# Learning what a moss protein wants from a binder

What are we trying to hold? The target is a DUF1579 domain-containing protein from Bryopsida, the mosses. All structures and binding outcomes here are computed predictions; nothing has been measured.

Target sequence: MGCNCSKTPPPEEFRKAVGTWRGTNSEGATVTFVLFSEGSFYYARESGSTKVSYQGPINKWSGGNFDSKPCCFCSWHFELDKPVDGPDGLTMEVNGVRLNYAGIPSVIA

What does the site offer? Mostly exposed strands, with a loop at one edge. Tyr43, Tyr54, Trp76 and Phe78 supply aromatic surface, Arg45 and Lys51 carry positive charge, and serines and threonines offer hydrogen bonds.

The binder is a small protein of 85 residues, and it is our first reference:

Starting binder sequence: NHLNPMSLEYPIDLTRQAAKLIERMVKEKRGSAPFENEEGNPVTAEVKVDENDRVAVTFFFGDVPATLEMPRKEMEKLIEKVKKQ

Structure prediction before any mutation:
Amino acid sequence: MGCNCSKTPPPEEFRKAVGTWRGTNSEGATVTFVLFSEGSFYYARESGSTKVSYQGPINKWSGGNFDSKPCCFCSWHFELDKPVDGPDGLTMEVNGVRLNYAGIPSVIA
Amino acid sequence: NHLNPMSLEYPIDLTRQAAKLIERMVKEKRGSAPFENEEGNPVTAEVKVDENDRVAVTFFFGDVPATLEMPRKEMEKLIEKVKKQ
Repeated sequence: MGCNCSKTPPPEEFRKAVGTWRGTNSEGATVTFVLFSEGSFYYARESGSTKVSYQGPINKWSGGNFDSKPCCFCSWHFELDKPVDGPDGLTMEVNGVRLNYAGIPSVIA
Repeated sequence: NHLNPMSLEYPIDLTRQAAKLIERMVKEKRGSAPFENEEGNPVTAEVKVDENDRVAVTFFFGDVPATLEMPRKEMEKLIEKVKKQ
């Protein structure tokens, strides 16, 4: 019901999910997802010359799923699979979109 | 207005009121204005236009930003589309 600004770090089994992930969704838009070790996220979608981005704290984890509810009338929900090795490197599915690992961001958590 | 980054094309459904506020701020190349979404919840829009004529509209839901960026011409098309609905 209320707002929650607290940050919850990822569970140990998702430590490899920390970092930057990039891929293309089914509509051809570039998706970037960043998980920070202190329990925050960044998400961006870029199609043509238009970019939409969101960021906020991660309040609660349930396995690889998390919620961010920084205000009373908004919430973000993300579902992560554990990262897996593939022929083109490490991949992870985020809300149904397969992303490739693109490195650790320059920001220290 | 519920935000879901995977199911929404834009951070917020633009209302006619929000479009008019954003249009004014784009003309002035910057600004910040509060408004209420369709559910009566407070949202603040901040607009910046850079030297390459790219518009960034940031919607603040409390302290949480959601940003929409595009060239000014595309933003103006979006605004006109919303105003005609």

Its opening loop and first helix lie against the aromatic patch. One of its strands, around Thr67 and Glu69, pairs backbone to backbone with the target's Ser53 and Lys51. Each step changes the current reference, and a variant replaces it only if predicted to bind better.

## 1. Asn41Trp and Leu68Gln

Does the binder still hold onto the target as well with Asn41Trp and Leu68Gln? In the reference, Asn41 packs against the target's Phe73, while Leu68 only grazes Thr50, Lys51 and Val52.

No, it is predicted to hold on far less well, and the reference stays. The model gives no trustworthy placement for either new side chain. One possible reason is that glutamine puts a polar group where leucine was greasy.

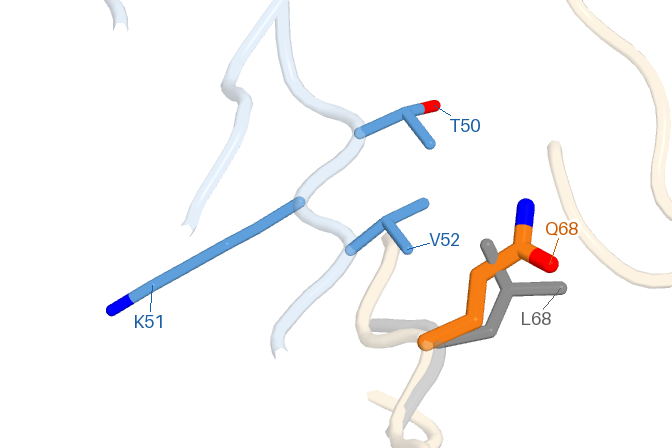
Leu68Gln laid onto the earlier pose, near the target's Thr50, Lys51 and Val52, with the old side chain gray, the new one orange and the target blue. Dashes in these pictures mark polar contacts in a single prediction; the discussion ignores those that don't recur across predictions.

## 2. Leu3Phe, Leu68Gln and Met70His

How does a variant with Leu3Phe, Leu68Gln and Met70His compare with the reference? Leu3 rests on the target's Trp76, Leu68 brushes Thr50, Lys51 and Val52, and Met70 packs on Thr50.

It probably underperforms the reference by a wide margin, so nothing is carried forward. The new contacts cannot be read reliably. Two greasy side chains, Leu68 and Met70, become more polar, which may contribute.

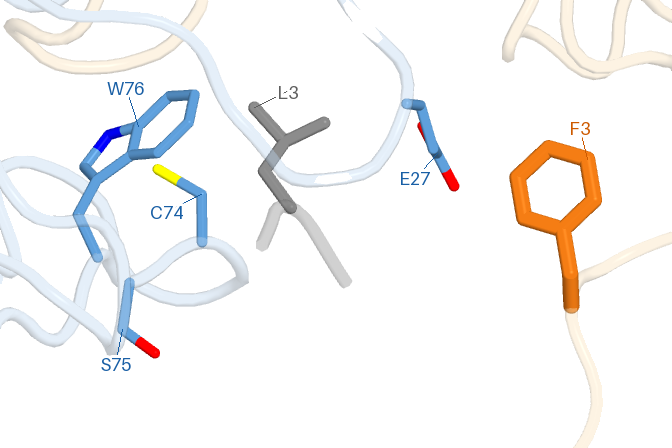
Leu3Phe laid onto the earlier pose, near the target's Cys74, Ser75 and Trp76.

## 3. Tyr10Leu and Arg54Trp

What happens to binding if we introduce Tyr10Leu and Arg54Trp? Tyr10, on the first helix, lightly touches the target's Thr50 and Tyr54. The side chain of Arg54 hydrogen-bonds to the backbone of Ser49.

Binding is predicted to decrease, and the reference is unchanged. The pose is too uncertain to show what replaces the old contacts. Leucine lacks tyrosine's aromatic ring, which may matter beside this patch.

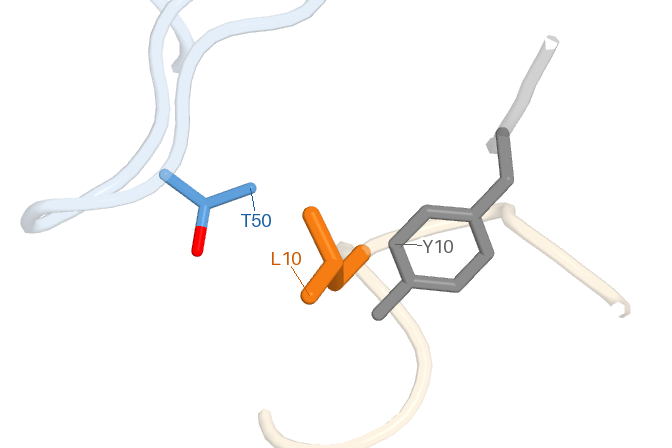
Tyr10Leu laid onto the earlier pose, near the target's Thr50.

## 4. Glu9Asn, Glu69Phe and Glu74Gln

How do Glu9Asn, Glu69Phe and Glu74Gln together alter the interaction? Glu9 skims the target's Arg45 and Val52, and Glu74 skims Ser49. Glu69 does more: it packs on Lys51 and pairs with it through the backbone.

The interaction is predicted to be diminished, so the reference stands. No new contact is modelled with confidence. All three substitutions remove a negative charge, and at least two of those charges sit near a positive target residue, a plausible cost.

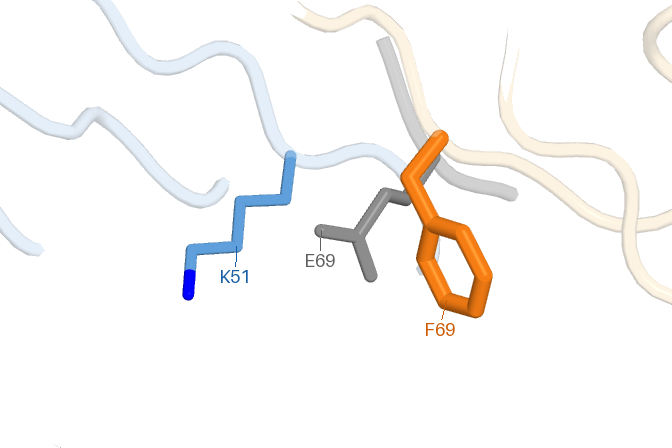
Glu69Phe near the target's Lys51.

## 5. Asn1Ile, Val43Met and Ala66Gly

Can the binder take Asn1Ile, Val43Met and Ala66Gly and still hold on as well as before? Asn1 and Val43 both lightly touch the target's Phe73, while Ala66 packs on Tyr54.

No, the model expects a weaker hold, and the reference remains. Where the new residues settle is unclear. Glycine has no side chain to pack on Tyr54, which may be part of the answer.

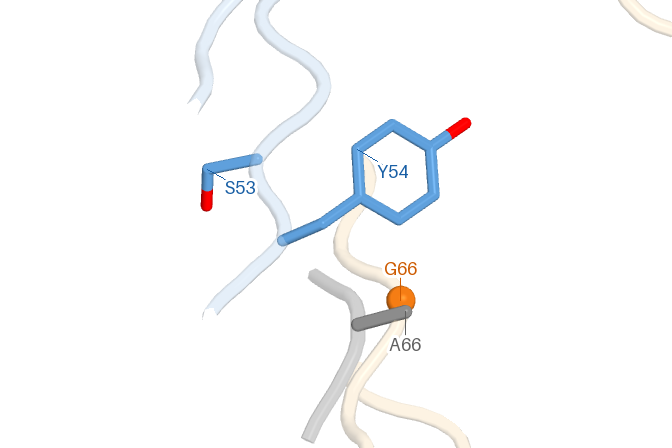
Ala66Gly laid onto the earlier pose, near the target's Ser53 and Tyr54.

## 6. Val43Thr and Met70Phe

How does the pair Val43Thr and Met70Phe measure up to the reference? Val43 has a slight contact with the target's Phe73, and Met70 packs on Thr50.

It probably falls far short of the reference, which is kept. The predicted pose is unreliable, and the old contacts alone do not explain so large a drop.

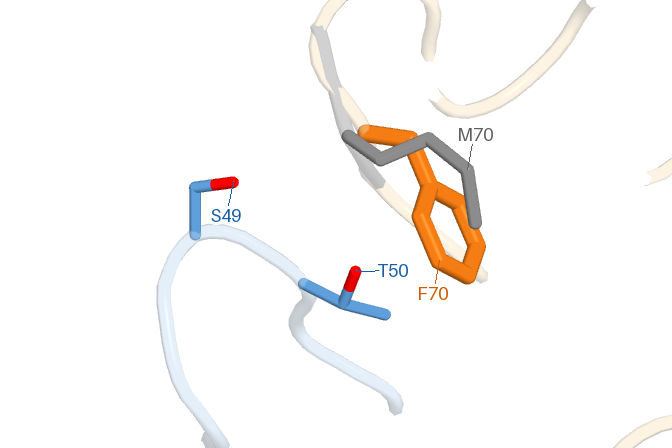
Met70Phe laid onto the earlier pose, near the target's Ser49 and Thr50.

## 7. Pro5Leu, Arg54Thr and Thr67Asn

Suppose we plan Pro5Leu, Arg54Thr and Thr67Asn: what happens to binding? Pro5 sits among the target's Tyr43, Tyr54, Trp76 and Phe78. Arg54 reaches the backbone of Ser49, and Thr67 pairs with Ser53, backbone to backbone.

Binding is expected to decrease, and the reference holds its place. The new arrangement cannot be trusted in detail. Threonine is much smaller than arginine, so it may fail to keep the bond to Ser49.

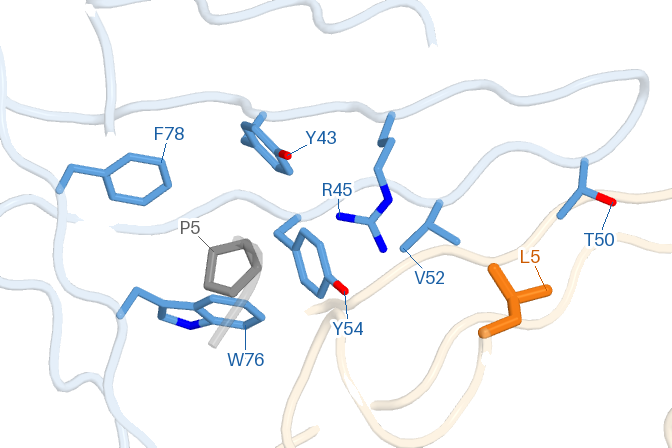
Pro5Leu laid onto the earlier pose, near the target's Tyr43, Tyr54, Trp76 and Phe78.

## 8. Tyr10Leu, Asn41Leu and Met70Arg

What do Tyr10Leu, Asn41Leu and Met70Arg do to the interaction? Tyr10 lightly touches the target's Thr50 and Tyr54, Asn41 packs on Phe73, and Met70 packs on Thr50.

The interaction is predicted to be diminished; the reference is not replaced. None of the new contacts is clear. As in step 3, the lost aromatic ring at position 10 may contribute, though three changes are entangled.

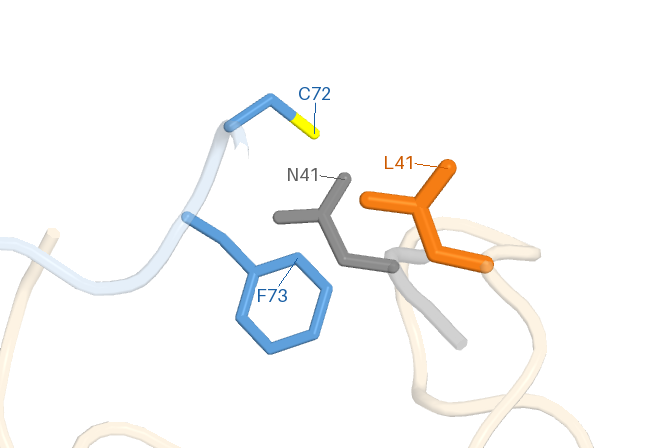
Asn41Leu near the target's Cys72 and Phe73.

## 9. Met6Phe, Asn41Gln and Glu69Ser

Is the grip as good once Met6Phe, Asn41Gln and Glu69Ser are in place? Met6 packs on the target's Tyr43 and Asn95, Asn41 on Phe73, and Glu69 on Lys51, which it also pairs with through the backbone.

No, a weaker grip is predicted, and the reference stays. The binder now sits differently: Phe6 has no lasting contact, Gln41 only grazes Cys3, and Ser69 pairs with Ser53 instead. Serine also lacks the negative charge that suited Lys51, a possible cost.

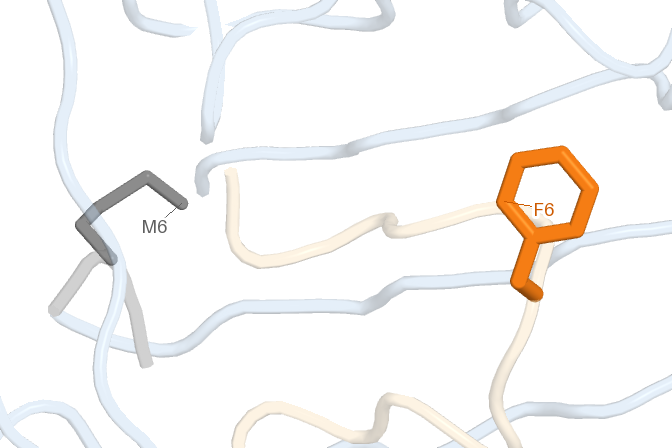
Met6Phe, with the old binder laid onto the new pose; no target residue is close enough to be drawn.

## 10. Leu8Glu, Phe61Val and Glu74Arg

How would Leu8Glu, Phe61Val and Glu74Arg fare against the reference? The backbone of Leu8 hydrogen-bonds to the target's Arg45. Phe61 packs on Phe73 and Cys74, and Glu74 barely reaches Ser49.

The variant probably underperforms the reference, which is retained. With no dependable pose, the contacts do not show which of the three substitutions matters.

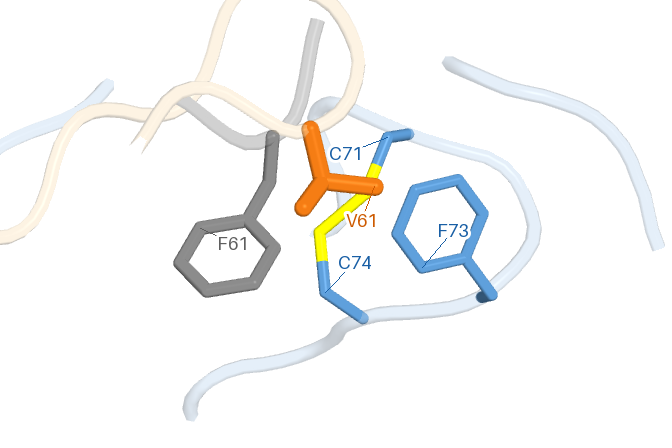
Phe61Val laid onto the earlier pose, near the target's Cys71, Phe73 and Cys74.

## 11. Glu9Gly and Ala66Gly

What becomes of binding with two glycines, Glu9Gly and Ala66Gly? Glu9 lightly touches the target's Arg45 and Val52, and Ala66 packs on Tyr54.

Binding is predicted to decrease, leaving the reference as it is. The modelled contacts are again uncertain. Both substitutions strip away a side chain that faced the target, which is a likely handicap.

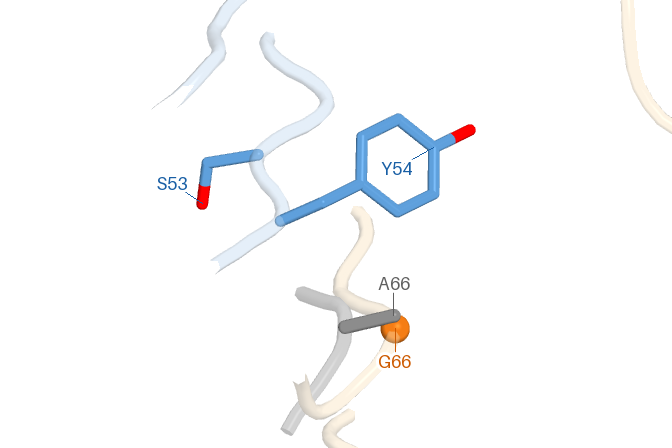
Ala66Gly, from the variant with Glu9Gly, laid onto the earlier pose near the target's Ser53 and Tyr54.

## 12. Glu9Asn, Arg54Lys and Ala66Gly

How is the interaction altered by Glu9Asn, Arg54Lys and Ala66Gly? Glu9 grazes the target's Arg45 and Val52, Arg54 bonds to the backbone of Ser49, and Ala66 packs on Tyr54.

It is predicted to be strongly diminished, and the reference remains. No contact can be assigned safely. Lysine keeps arginine's positive charge, so a lost charge at position 54 cannot be the explanation here.

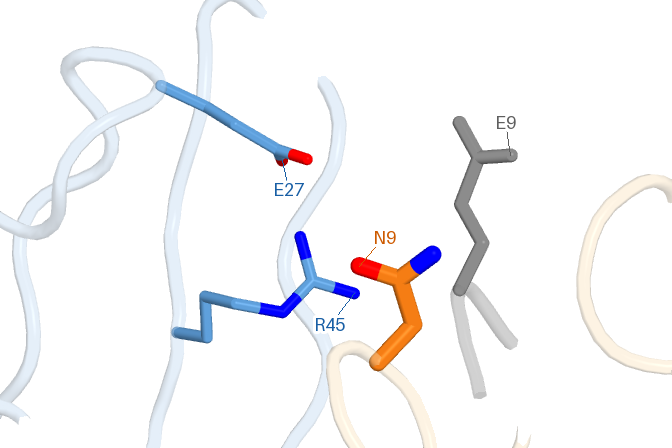
Glu9Asn near the target's Glu27 and Arg45.

## 13. Leu8Ile and Pro65Ser

Does the binder hold on as well with Leu8Ile and Pro65Ser? Leu8 offers its backbone to the target's Arg45, and Pro65 packs on Gln55.

Yes, and the hold is predicted to be better, so this variant becomes the reference. Ile8 keeps the bond to Arg45. Ser65 now pairs with Gln55 through the backbone and makes a further hydrogen bond to it. Asn4 gains packing on Asn95 and Asp63 on Pro57, while Phe61 leaves Phe73. Serine is polar, which probably suits the polar Gln55.

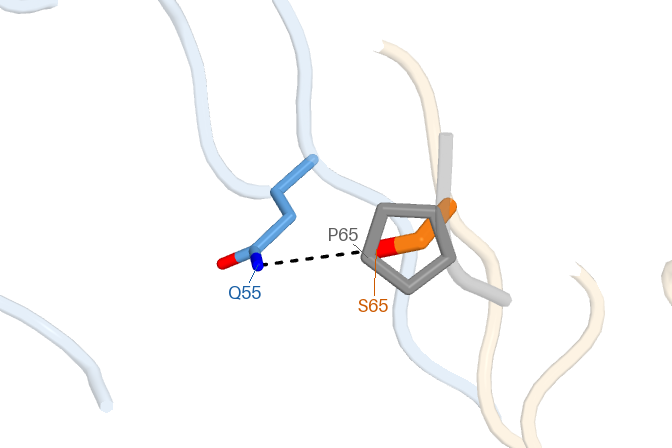
Pro65Ser near the target's Gln55.

## 14. Met6Asp and Phe61Lys

How do Met6Asp and Phe61Lys compare with the new reference? There, Met6 packs on the target's Tyr43, Val94, Asn95 and Val97, and Phe61 on Pro70 and Trp76.

The variant probably outperforms the reference by a wide margin and takes its place. Asp6 hydrogen-bonds to Tyr43 and packs on it and on Arg45; Lys61 merely skims Pro70 and Cys71. Leu3 gains packing on Cys74 and Ser75 but loses its backbone pairing with His77, and Asn4 lets go of Asn95. A negative aspartate beside a positive arginine is a likely benefit, though the two substitutions are not separated.

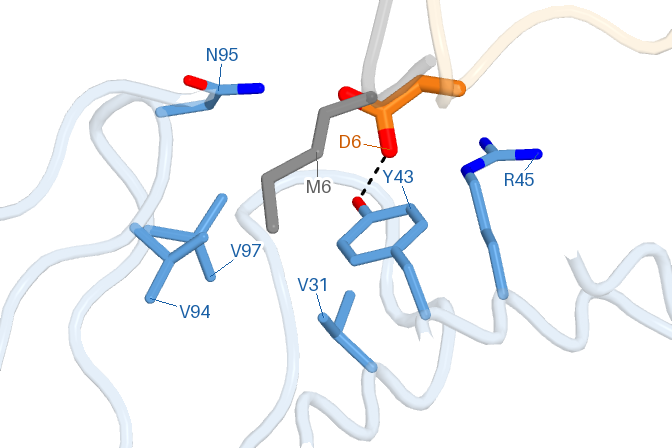
Met6Asp near the target's Tyr43, Arg45, Val94, Asn95 and Val97.

## 15. Tyr10Val and Ala66Tyr

What happens to binding if Tyr10Val and Ala66Tyr come in? Tyr10 now packs on the target's Pro70 and Trp76, and Ala66 on Tyr54 and Trp76.

Binding is predicted to drop sharply, and the reference from step 14 stays. Tyr66 keeps its predecessor's two partners, but Val10 has no lasting contact. Pro11 also loses Tyr54, and Leu3 loses Ser75. Valine is smaller than tyrosine and has no ring, which may explain the empty place.

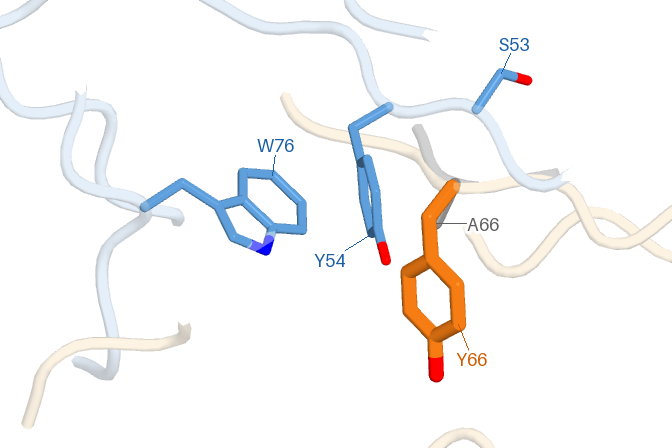
Ala66Tyr near the target's Ser53, Tyr54 and Trp76.

## 16. Tyr10Phe and Pro11Phe

How do Tyr10Phe and Pro11Phe change the interaction? Tyr10 packs on the target's Pro70 and Trp76, and its neighbor Pro11 on Tyr54.

They are predicted to leave it essentially unaltered, so the reference is kept. Phe10 moves to Phe73 and Cys74, and Phe11 covers Val52 as well as Tyr54. His2 gains contacts with Asp67, Ser75 and Trp76, while Asn1 and Leu3 lose theirs with Ser75. Gains and losses may roughly cancel.

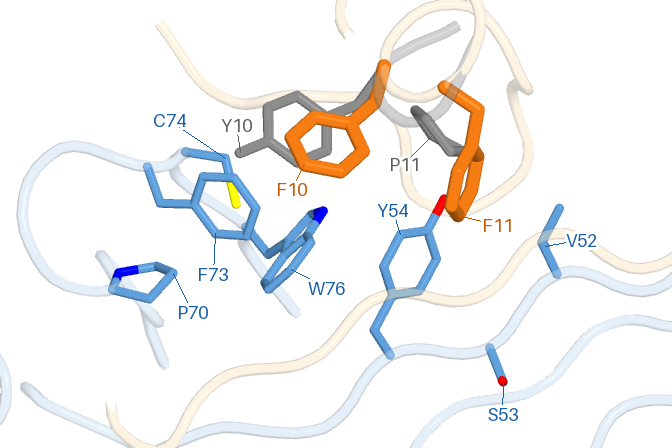
Tyr10Phe and Pro11Phe near the target's Val52, Tyr54, Pro70, Phe73, Cys74 and Trp76.

## 17. Pro11Phe, Asp13Glu and Lys61Phe

With Pro11Phe, Asp13Glu and Lys61Phe, is the target held as well as before? Pro11 packs on the target's Tyr54, Asp13 has no lasting contact, and Lys61 skims Pro70 and Cys71.

Yes, and a better hold is predicted, so the variant becomes the reference. Phe11 packs on Val52 and Tyr54, Phe61 packs on Pro70, and Glu13 still touches nothing steadily. Pro5 gains contacts with Tyr54 and Trp76, while Ser7 loses its bond to Tyr54. Two larger aromatic side chains against greasy surface are a plausible gain.

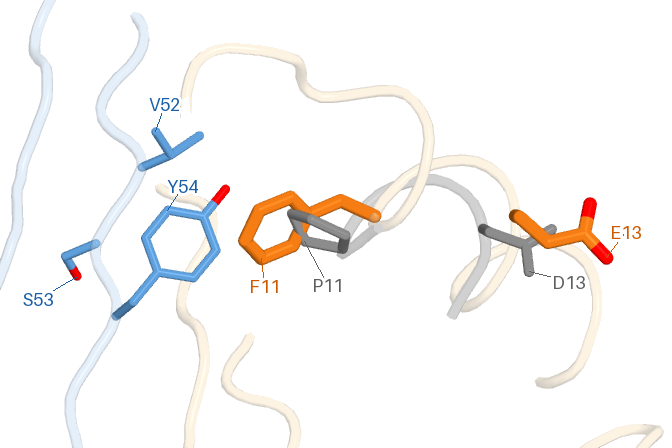
Pro11Phe and Asp13Glu near the target's Val52, Ser53 and Tyr54.

## What does this target want?

The variant from step 17 is the overall best, predicted to bind far better than the starting design.

Final binder sequence: NHLNPDSIEYFIELTRQAAKLIERMVKEKRGSAPFENEEGNPVTAEVKVDENDRVAVTFFFGDVSATLEMPRKEMEKLIEKVKKQ

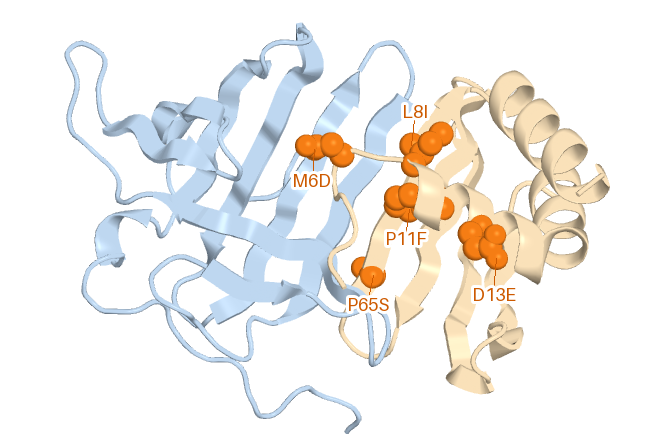
The whole final complex, target pale blue and binder pale orange, with side chains that differ from the start shown as orange spheres.

Which positions carry the interface? Every step changes at least two residues, so these lessons are what the predictions favor, not isolated effects.

At position 6, they favor a negative side chain: Asp6 forms a salt bridge with the target's Arg45 in the final model, whereas phenylalanine appears only in a weaker variant. Position 10 favors an aromatic ring near Pro70 and Trp76. Leucine and valine come with losses, and phenylalanine with no clear change. Position 11 accepts phenylalanine against Val52 and Tyr54, and Pro5 is best left among the aromatics.

Along the pairing strand, small Ser65 suits Gln55, and Ala66 fits against Tyr54 and Trp76; glycine and tyrosine there both accompany losses. Thr67 and Glu69 are best kept, the latter with its negative charge beside Lys51. So is Arg54, since tryptophan, threonine and lysine all come with weaker predictions. Position 61 is less settled: both lysine and phenylalanine appear in improved variants.

What should be avoided? The predictions speak against stripping side chains that face Tyr54, removing negative charge near Arg45 or Lys51, and making Leu68 polar.